What makes a minibinder better against a bacterial DUF2087 domain-containing protein?

The chemical problem at this site is that it wants two things at once. The target, a bacterial DUF2087 domain-containing protein, offers a greasy patch built from L28, L29, A32, F72 and F74, and surrounds it with positive charge from R23, R24, K25, R87, R89 and R91. A binder needs nonpolar side chains for the first and polar or acidic ones for the second, each in the right place. Everything said here about binding, structures and outcomes alike, is computed from structure predictions, and none of it has been measured.

Target sequence: MEIPAALRPFLDDERRVIQWPARRKIQLLALAHLAERFDPAREYSEREVNEILQAAHTFDDWALLRRALFDFGFLDRESDGSRYRRRERTRSD

Starting binder, 63 residues: MSPFLQELYNAFLKKGVSEELALEAVEDFKRMMPDFDDDDVDDNDDEVIEVIYEMYIKPRLNQ

The predicted pose of the binder on its target:
């Protein structure tokens, strides 16, 4: 797993995100990094997503990260919020 | 088109992406990420562009 140079200051030695970046370019890199912890062939409950994110960052705001992953298009979810999946496609018509 | 979006488009062409697909992908990215133009073009953009390519181009190449 390659870590972009611009993202590296925002990770610890265990590759957890230690701070939410202020720049959108760096936010995108951080979210791409977090998305790699999800298997695109698998569905996840909201609790499972939260547990993965809790293990992947240090500032105790998994809800922010989950929303950002959804808003930036890295995760999809069912309308009732019961299941999440890592997105493989960038557009739907 | 913002300087970053122009850079993104040109980078897609340099990777061998058709003009039609590159434009479509840039427009889709702009729609998903409004106001993604707060920074100048810089040396760190290669990694950002790779992420966008994987999100918006690569899935379409497998069709």
């Amino acid at each position: 797993m390659e870590i972009p140079a611009a993202l590296r200051p925002f990770l610890d030695d265990e590759r957890r995100v230690i701070q939410w970046p202020a720049r959108r370019k760096i936010q995108l890199l951080a979210l791409a990094h977090l998305a790699e912890r999800f298997d695109p062939a698998r569905e996840y409950s909201e609790r499972e997503v939260n547990e993965i994110l809790q293990a992947a960052h240090t500032f105790d705001d998994w809800a922010l990260l989950r929303r950002a992953l959804f808003d930036f298009g890295f995760l999809d979810r069912e309308s009732d919020g019961s299941r999440y999946r890592r997105r493989e496609r960038t557009r739907s018509d | 088109m913002s300087p970053f979006l122009q850079e993104l488009y040109n980078a897609f062409l340099k990777k061998g992406v058709s003009e039609e697909l590159a434009l479509e992908a840039v427009e889709d990215f702009k729609r998903m990420m409004p106001d993604f133009d707060d920074d100048d073009v810089d040396d760190n953009d290669d990694e950002v562009i790779e992420v966008i390519y994987e999100m918006y181009i690569k899935p379409r190449l497998n069709q």

The starting binder has three helices. A loop rich in aspartates joins helix 2 to helix 3, and that loop and helix 3 make most of the contacts. Each design below is compared with the incumbent, meaning the best design so far.

1. The first design makes two substitutions, M32→Q at the end of helix 2 and M33→L at the start of the loop. M32 only grazes the target's D71, G73 and R87, while M33 rests on the target's F72. Applied to this binder, the pair is predicted to be beneficial for binding the target, and it becomes the incumbent. Q32 now hydrogen-bonds to the backbone of D71 and to R87 and R89, and L33 stays on F72. A likely reason is that a polar amide suits this polar, arginine-lined edge better than methionine does, though the two changes were not separated.

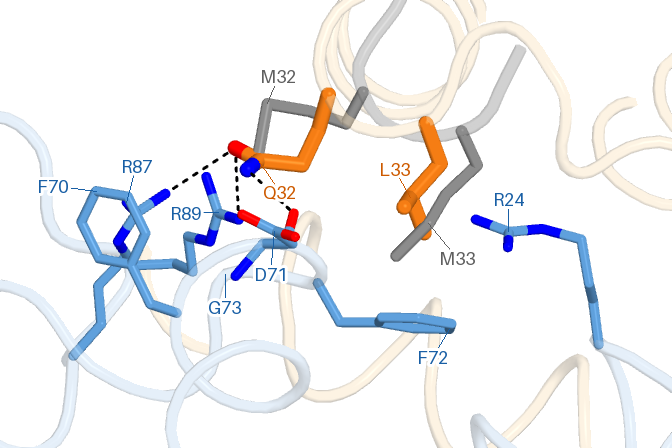
M32→Q and M33→L near target residues R24, F70, D71, F72, G73, R87 and R89, with the old side chains gray, the new ones orange and the target's residues blue. Throughout, dashed lines are the polar contacts of just the one model drawn; only those that persist from model to model count as bonds in the text.

2. This design changes two helix 3 residues, V48→D and M55→E. V48 lies against the target's K25 and L29, and M55 against F74. Entry note: the V48→D, M55→E variant is predicted to bind the target far less tightly than the incumbent, which stays. The binder is modelled in a different place, with D48 near the target's F10, P21, A22 and I26 and E55 near P9 and I18. Probably two acids are a poor replacement for nonpolar side chains that face a greasy surface.

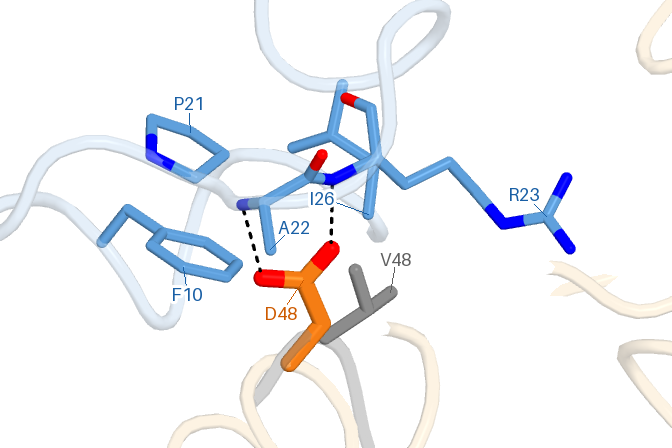
V48→D near target residues F10, P21, A22, R23 and I26, with the old binder laid onto the new pose.

3. Here the single substitution is V51→Y, in the middle of helix 3. V51 nestles among the target's L28, A32 and F74. Re: V51→Y on this binder, it is predicted to bind the target much more loosely, and the incumbent is kept. Y51 still touches all three residues and adds R89, but I52 loses L28 and F36 loses F72. The bulkier, more polar tyrosine may disturb its neighbors' packing, even though its own contact list grows.

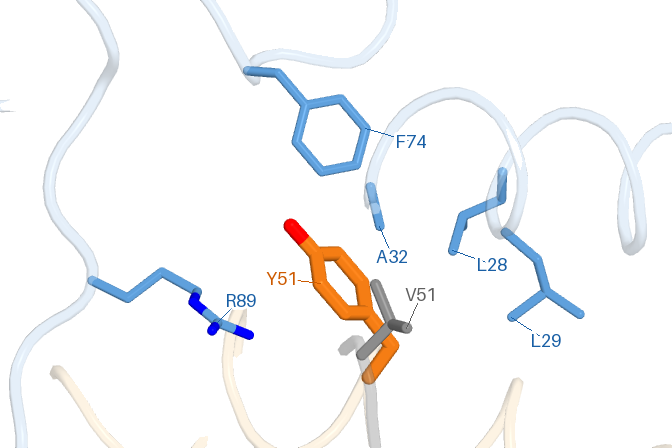
V51→Y near target residues L28, L29, A32, F74 and R89.

4. Two loop residues change together, F36→Y and D42→W. F36 covers the target's R24, K25, L28 and F72, while D42 forms a salt bridge with R23. Once both are made, the binder is predicted to grip the target far more loosely than the incumbent does, so the incumbent remains. The model gives no trustworthy placement for this design, so its new contacts can't be read. One certain loss is D42's negative charge, which had an arginine to pair with; how much each substitution matters is unclear.

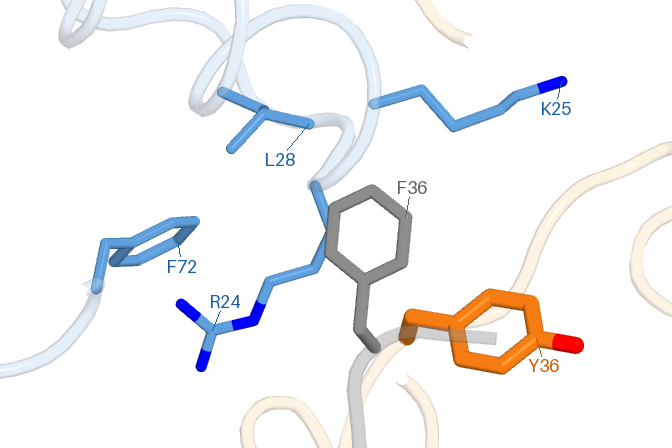
F36→Y near target residues R24, K25, L28 and F72.

5. This design combines F4→L in helix 1 with D42→A in the loop. F4 leans on the target's K25, and D42 pairs with R23. Following these substitutions, the target is predicted to be bound worse than by the incumbent, which is retained. Neither L4 nor A42 holds a lasting contact, and Y56 also comes away from R89. Losing an aromatic ring beside a lysine and an acid beside an arginine would both plausibly hurt, but this design can't apportion the blame.

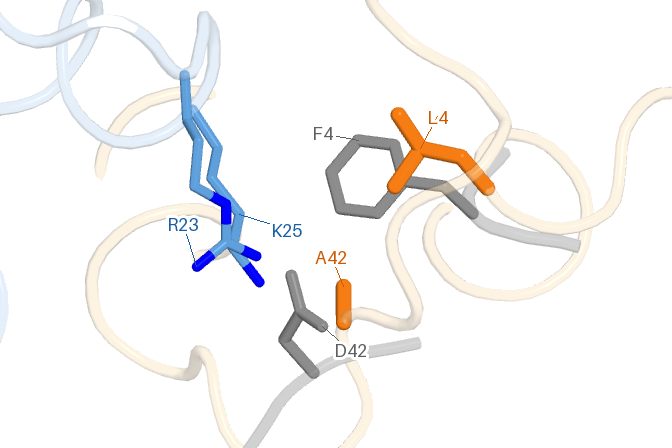
D42→A and F4→L near target residues R23 and K25.

6. L33→V trims the loop residue that sits on the target's F72. Applied to this binder, L33→V is predicted to be neutral for binding the target, and the incumbent is not replaced. V33 keeps the F72 contact. Around it, D35 and D40 gain salt bridges with R24 and R23, while Y56 lets go of R89. Valine is smaller but equally nonpolar, which probably explains why F72 accepts it.

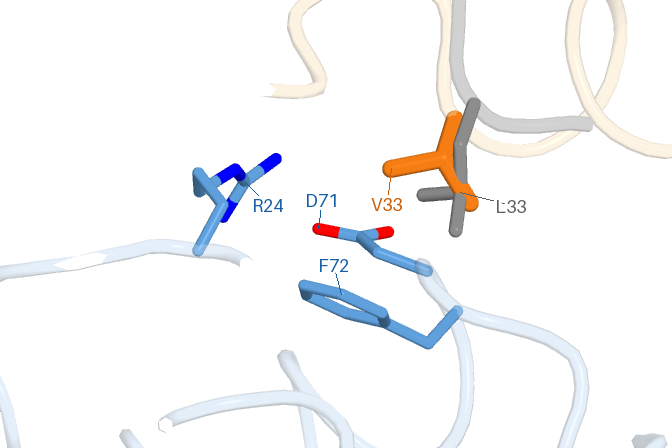
L33→V near target residues R24, D71 and F72.

7. E54→N falls in helix 3, at a position with no lasting contact to the target. Entry note: the E54→N variant of this binder is predicted to bind the target more tightly than the incumbent, and it takes over that role. N54 makes no lasting contact either. Elsewhere D35 pairs with R24, D39 meets K25 and R60 reaches T90, while F36 loses F72 and P59 loses R89. The substitution removes a negative charge, but the contacts don't explain why that should help.

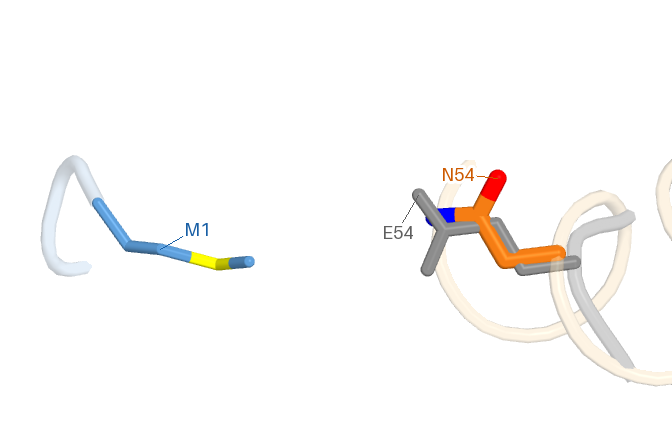
E54→N near target residue M1.

8. This design pairs L33→M with D42→E, both in the loop. L33 sits on the target's F72, and in this incumbent D42 forms its salt bridge with K25. Re: L33→M plus D42→E on this binder, it is predicted to bind the target more loosely, and the incumbent holds. M33 still covers F72 and E42 pairs with R23 instead. However, Q32 loses its hydrogen bonds to R87 and R89, and R60 loses T90. Those lost polar contacts may account for the result, but neither substitution can be singled out.

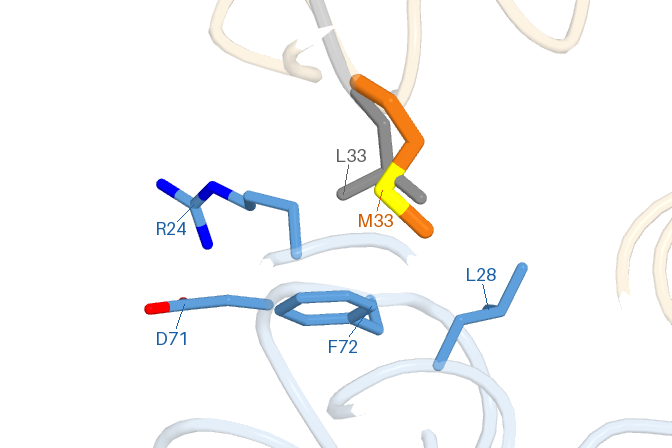
L33→M near target residues R24, L28, D71 and F72.

9. D28→E and Q32→M both fall in helix 2. D28 has no lasting contact, while Q32 bonds to the target's D71 backbone, R87 and R89 and rests on F72 and G73. Once these are made, the binder is predicted to grip the target more loosely than the incumbent does, and they are dropped. M32 merely skims D71, G73 and R87, and E28 touches nothing lasting. Methionine can't replace the amide's hydrogen bonds, which is the likeliest reason, though D28→E may contribute.

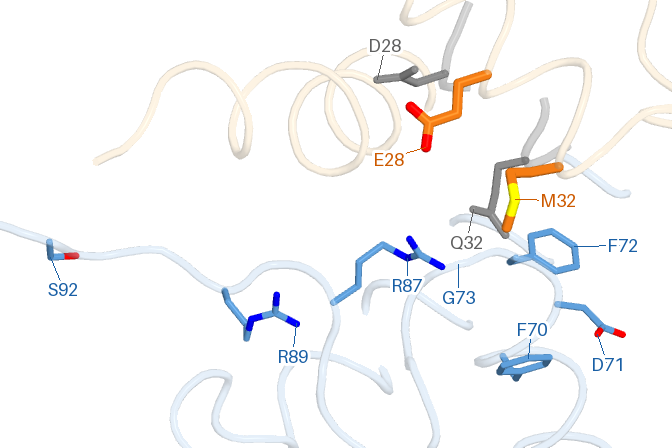
Q32→M and D28→E near target residues F70, D71, F72, G73, R87, R89 and S92.

10. L33→F in the loop comes with Y56→E in helix 3. L33 sits on the target's F72, and Y56 stacks against R89. Following both substitutions, the target is predicted to be bound far worse than by the incumbent, which stays in place. F33 still meets F72, but E56 makes no lasting contact, and Q32 loses D71, F72 and G73. The larger ring at 33 may crowd its neighbor Q32, and the aromatic contact with R89 is gone; the two effects can't be separated.

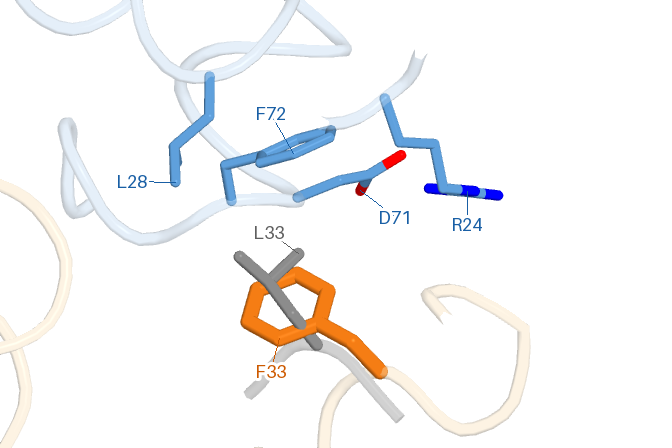
L33→F near target residues R24, L28, D71 and F72.

11. D28→E in helix 2 is joined by K58→G in helix 3. Neither D28 nor K58 has a lasting contact with the target. Applied to this binder, the pair is predicted to be detrimental to binding the target, and the incumbent is unchanged. E28 remains without contact and G58 only brushes T90, while Q32 loses F72, R87 and R89. Glycine tends to loosen a helix, which might matter here, but the contacts don't settle it.

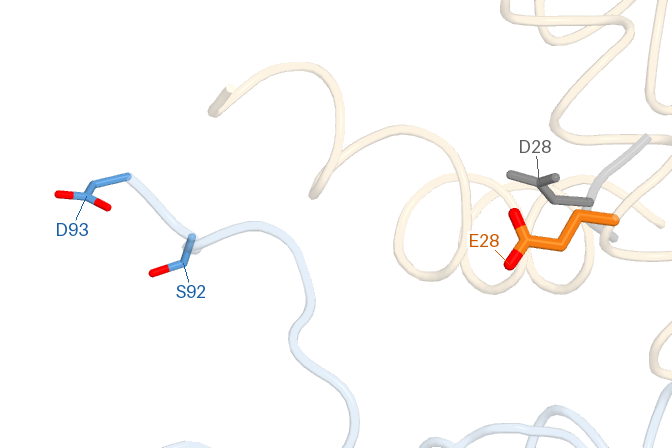
D28→E near target residues S92 and D93.

12. D40→E is in the loop and E47→P near the start of helix 3. D40 hydrogen-bonds through its backbone to the target's K25; E47 rests on P4, and its side chain bonds to the backbone of A5. Entry note: this variant is predicted to bind the target about as tightly as the incumbent, so it isn't adopted. E40 keeps the backbone bond and adds a salt bridge with R23. P47 stays on P4 but gives up A5, and D35 loses R24. Gains and losses of polar contact may roughly cancel.

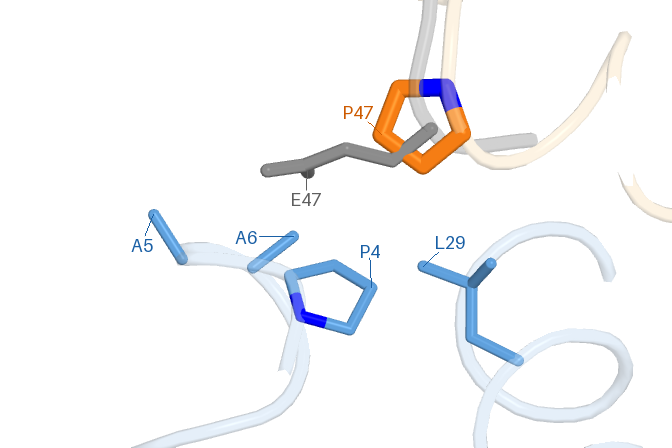
E47→P near target residues P4, A5, A6 and L29.

13. L33→I swaps one branched nonpolar side chain for another over the target's F72. Re: L33→I on this binder, it is predicted to bind the target just like the incumbent, which is kept. I33 remains on F72, and the only listed loss is D39's contact with K25. The two side chains have the same size and the same greasy character, so a neutral result is unsurprising.

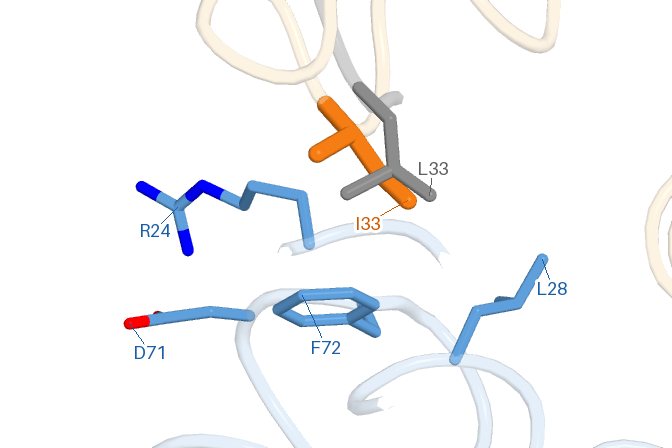
L33→I near target residues R24, L28, D71 and F72.

14. D35→T in the loop is made with R60→Q near the end of helix 3. D35 forms a salt bridge with the target's R24, and R60 lies along T90 and R91. Once these are made, the binder is predicted to grip the target more loosely than the incumbent does, and it goes no further. T35 keeps only a hydrogen bond to R24, and Q60 has no lasting contact. Trading a charged partner for a neutral one beside an arginine probably costs something, though the loss at 60 may matter too.

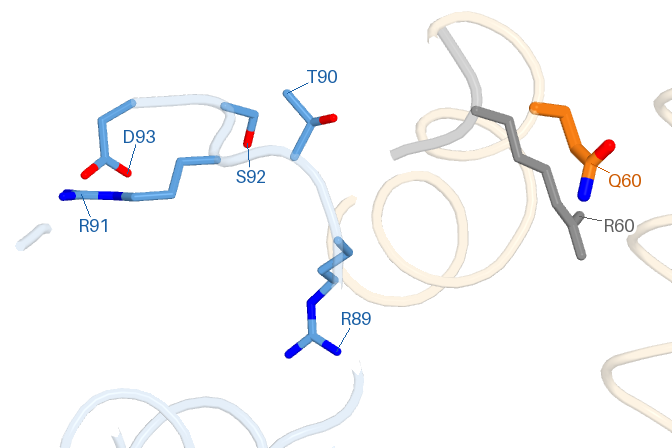
R60→Q near target residues R89, T90, R91, S92 and D93.

15. N10→D in helix 1 accompanies Q32→N in helix 2. N10 has no lasting contact, while Q32 holds the target's D71 backbone, F72, G73, R87 and R89. Following these substitutions, the target is predicted to be bound worse than by the incumbent, which survives. N32 keeps none of those contacts, and D10 makes none. Asparagine carries the same amide on a shorter side chain, so reach is the likely issue, with some doubt left by N10→D.

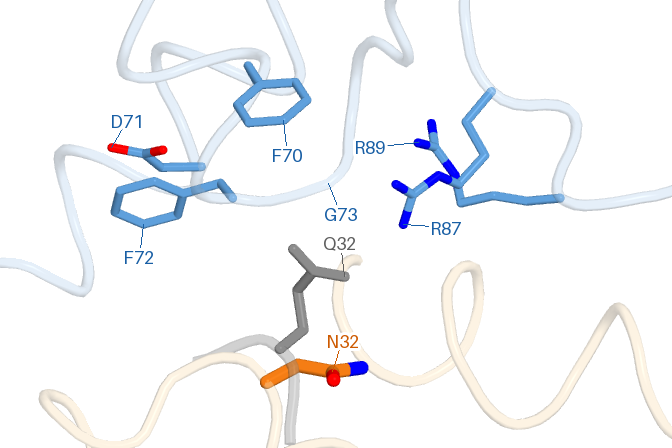
Q32→N near target residues F70, D71, F72, G73, R87 and R89.

16. Two loop substitutions, F36→Q and D40→Q, come together. F36 covers the target's R24, K25 and L28, and D40 bonds through its backbone to K25. Applied to this binder, they are predicted to be strongly detrimental to binding the target, and the incumbent stands. Q40 keeps the backbone bond, but Q36 touches only R24, the binder moves, and Q32 loses several contacts. A polar amide is probably a poor stand-in for phenylalanine over L28, although D40→Q also removes a charge.

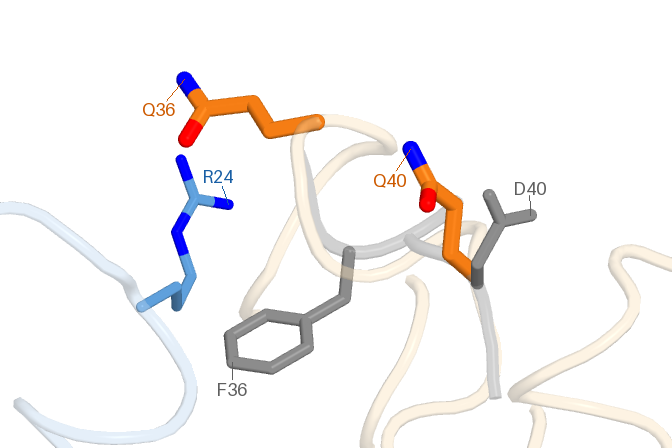
F36→Q and D40→Q near target residue R24, with the old binder laid onto the new pose.

17. F36→Y is made alone this time. F36 again covers the target's R24, K25 and L28. Entry note: the F36→Y variant of this binder is predicted to bind the target far less tightly than the incumbent, which remains. Y36 keeps R24 and K25 but loses L28, and D35 loses its salt bridge with R24. Tyrosine is still aromatic, so the added polar hydroxyl is the likely problem beside a greasy leucine.

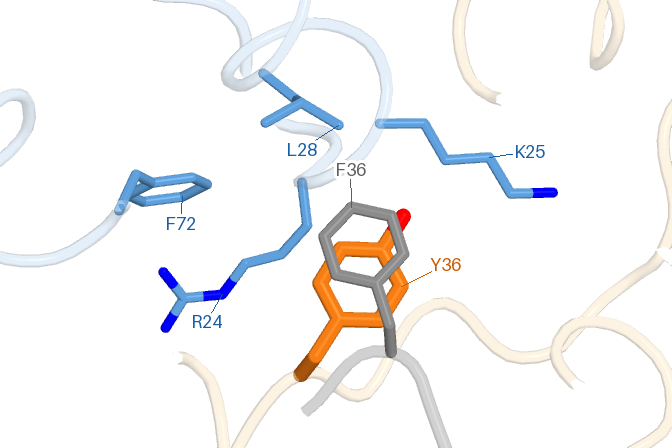
F36→Y near target residues R24, K25, L28 and F72.

18. D39→N neutralizes a loop aspartate that rests on the target's K25. Re: D39→N on this binder, it is predicted to bind the target just like the incumbent, which is not replaced. N39 has no lasting contact, yet neighboring D38 takes up R23 and K25, while D35 loses R24. With so many acids in this loop, one can probably cover for another.

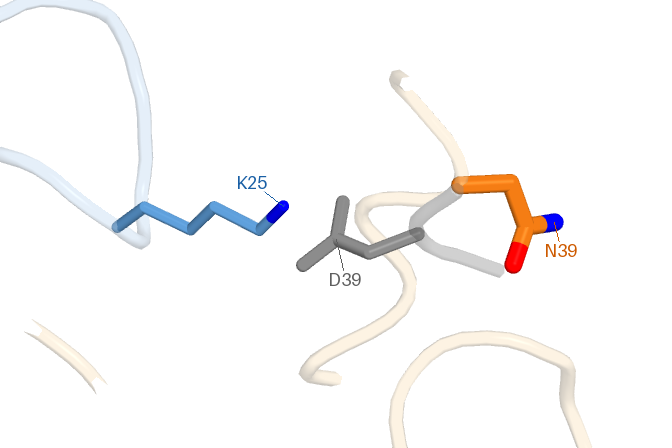
D39→N near target residue K25.

19. D42→E in the loop is combined with E47→P in helix 3. D42 forms a salt bridge with the target's K25; E47 rests on P4 and bonds to the backbone of A5. Once both are made, the binder is predicted to grip the target more tightly than the incumbent does, and it becomes the new incumbent. E42 has no lasting contact, while P47 rests on both P4 and L29. A nonpolar proline plausibly suits those two nonpolar residues, but the share owed to D42→E is unknown.

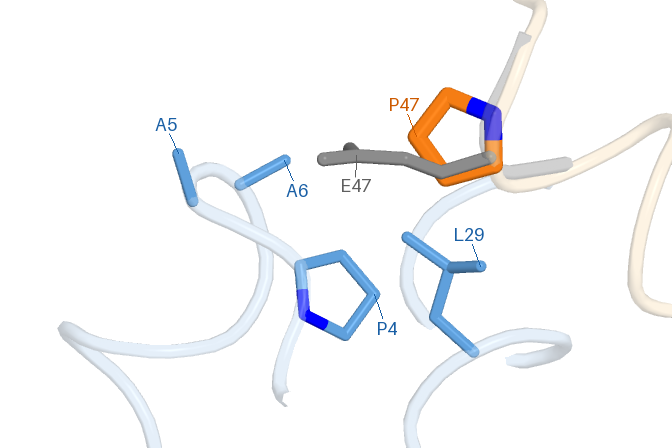
E47→P near target residues P4, A5, A6 and L29.

That last design is the overall best, and it is predicted to bind far better than the starting binder. It carries M32→Q, M33→L, D42→E, E47→P and E54→N.

Final binder: MSPFLQELYNAFLKKGVSEELALEAVEDFKRQLPDFDDDDVEDNDDPVIEVIYNMYIKPRLNQ

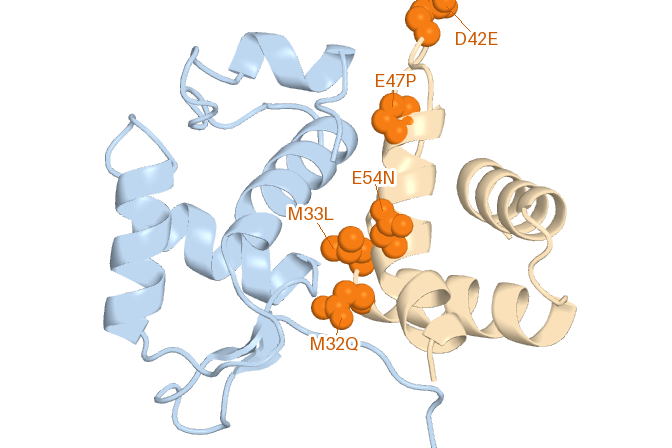
The whole final complex, with the target pale blue, the binder pale orange and the side chains that differ from the start shown as orange spheres.

So what does this target want from a binder? The predictions favor a nonpolar core first. Position 36 should stay phenylalanine over R24, K25 and L28, since tyrosine alone is costly and glutamine fares badly in company. Position 51 should stay valine among L28, A32 and F74, because tyrosine there is also costly. Positions 48 and 55 look best left nonpolar, though their acids were only tried together. Position 33 needs a modest aliphatic side chain on F72: leucine, isoleucine and valine are interchangeable, while methionine and phenylalanine appeared only in weaker, mixed designs.

Around that core, the predictions favor glutamine at 32, where it can reach the D71 backbone and the nearby arginines. Methionine and asparagine did worse, each alongside another change. Tyrosine at 56 and arginine at 60 are worth keeping near R89 and T90, with the same caution. The loop should stay acidic to face R23, R24 and K25, but no single acid is sacred: D39 can be neutralized without predicted cost. Proline at 47 is compatible with P4 and L29, and was neutral or better depending on its partner. Asparagine at 54 helps for reasons the contacts don't show. What to avoid, then, is polarity or extra bulk pushed into the greasy patch, and wholesale loss of the acids facing the basic rim.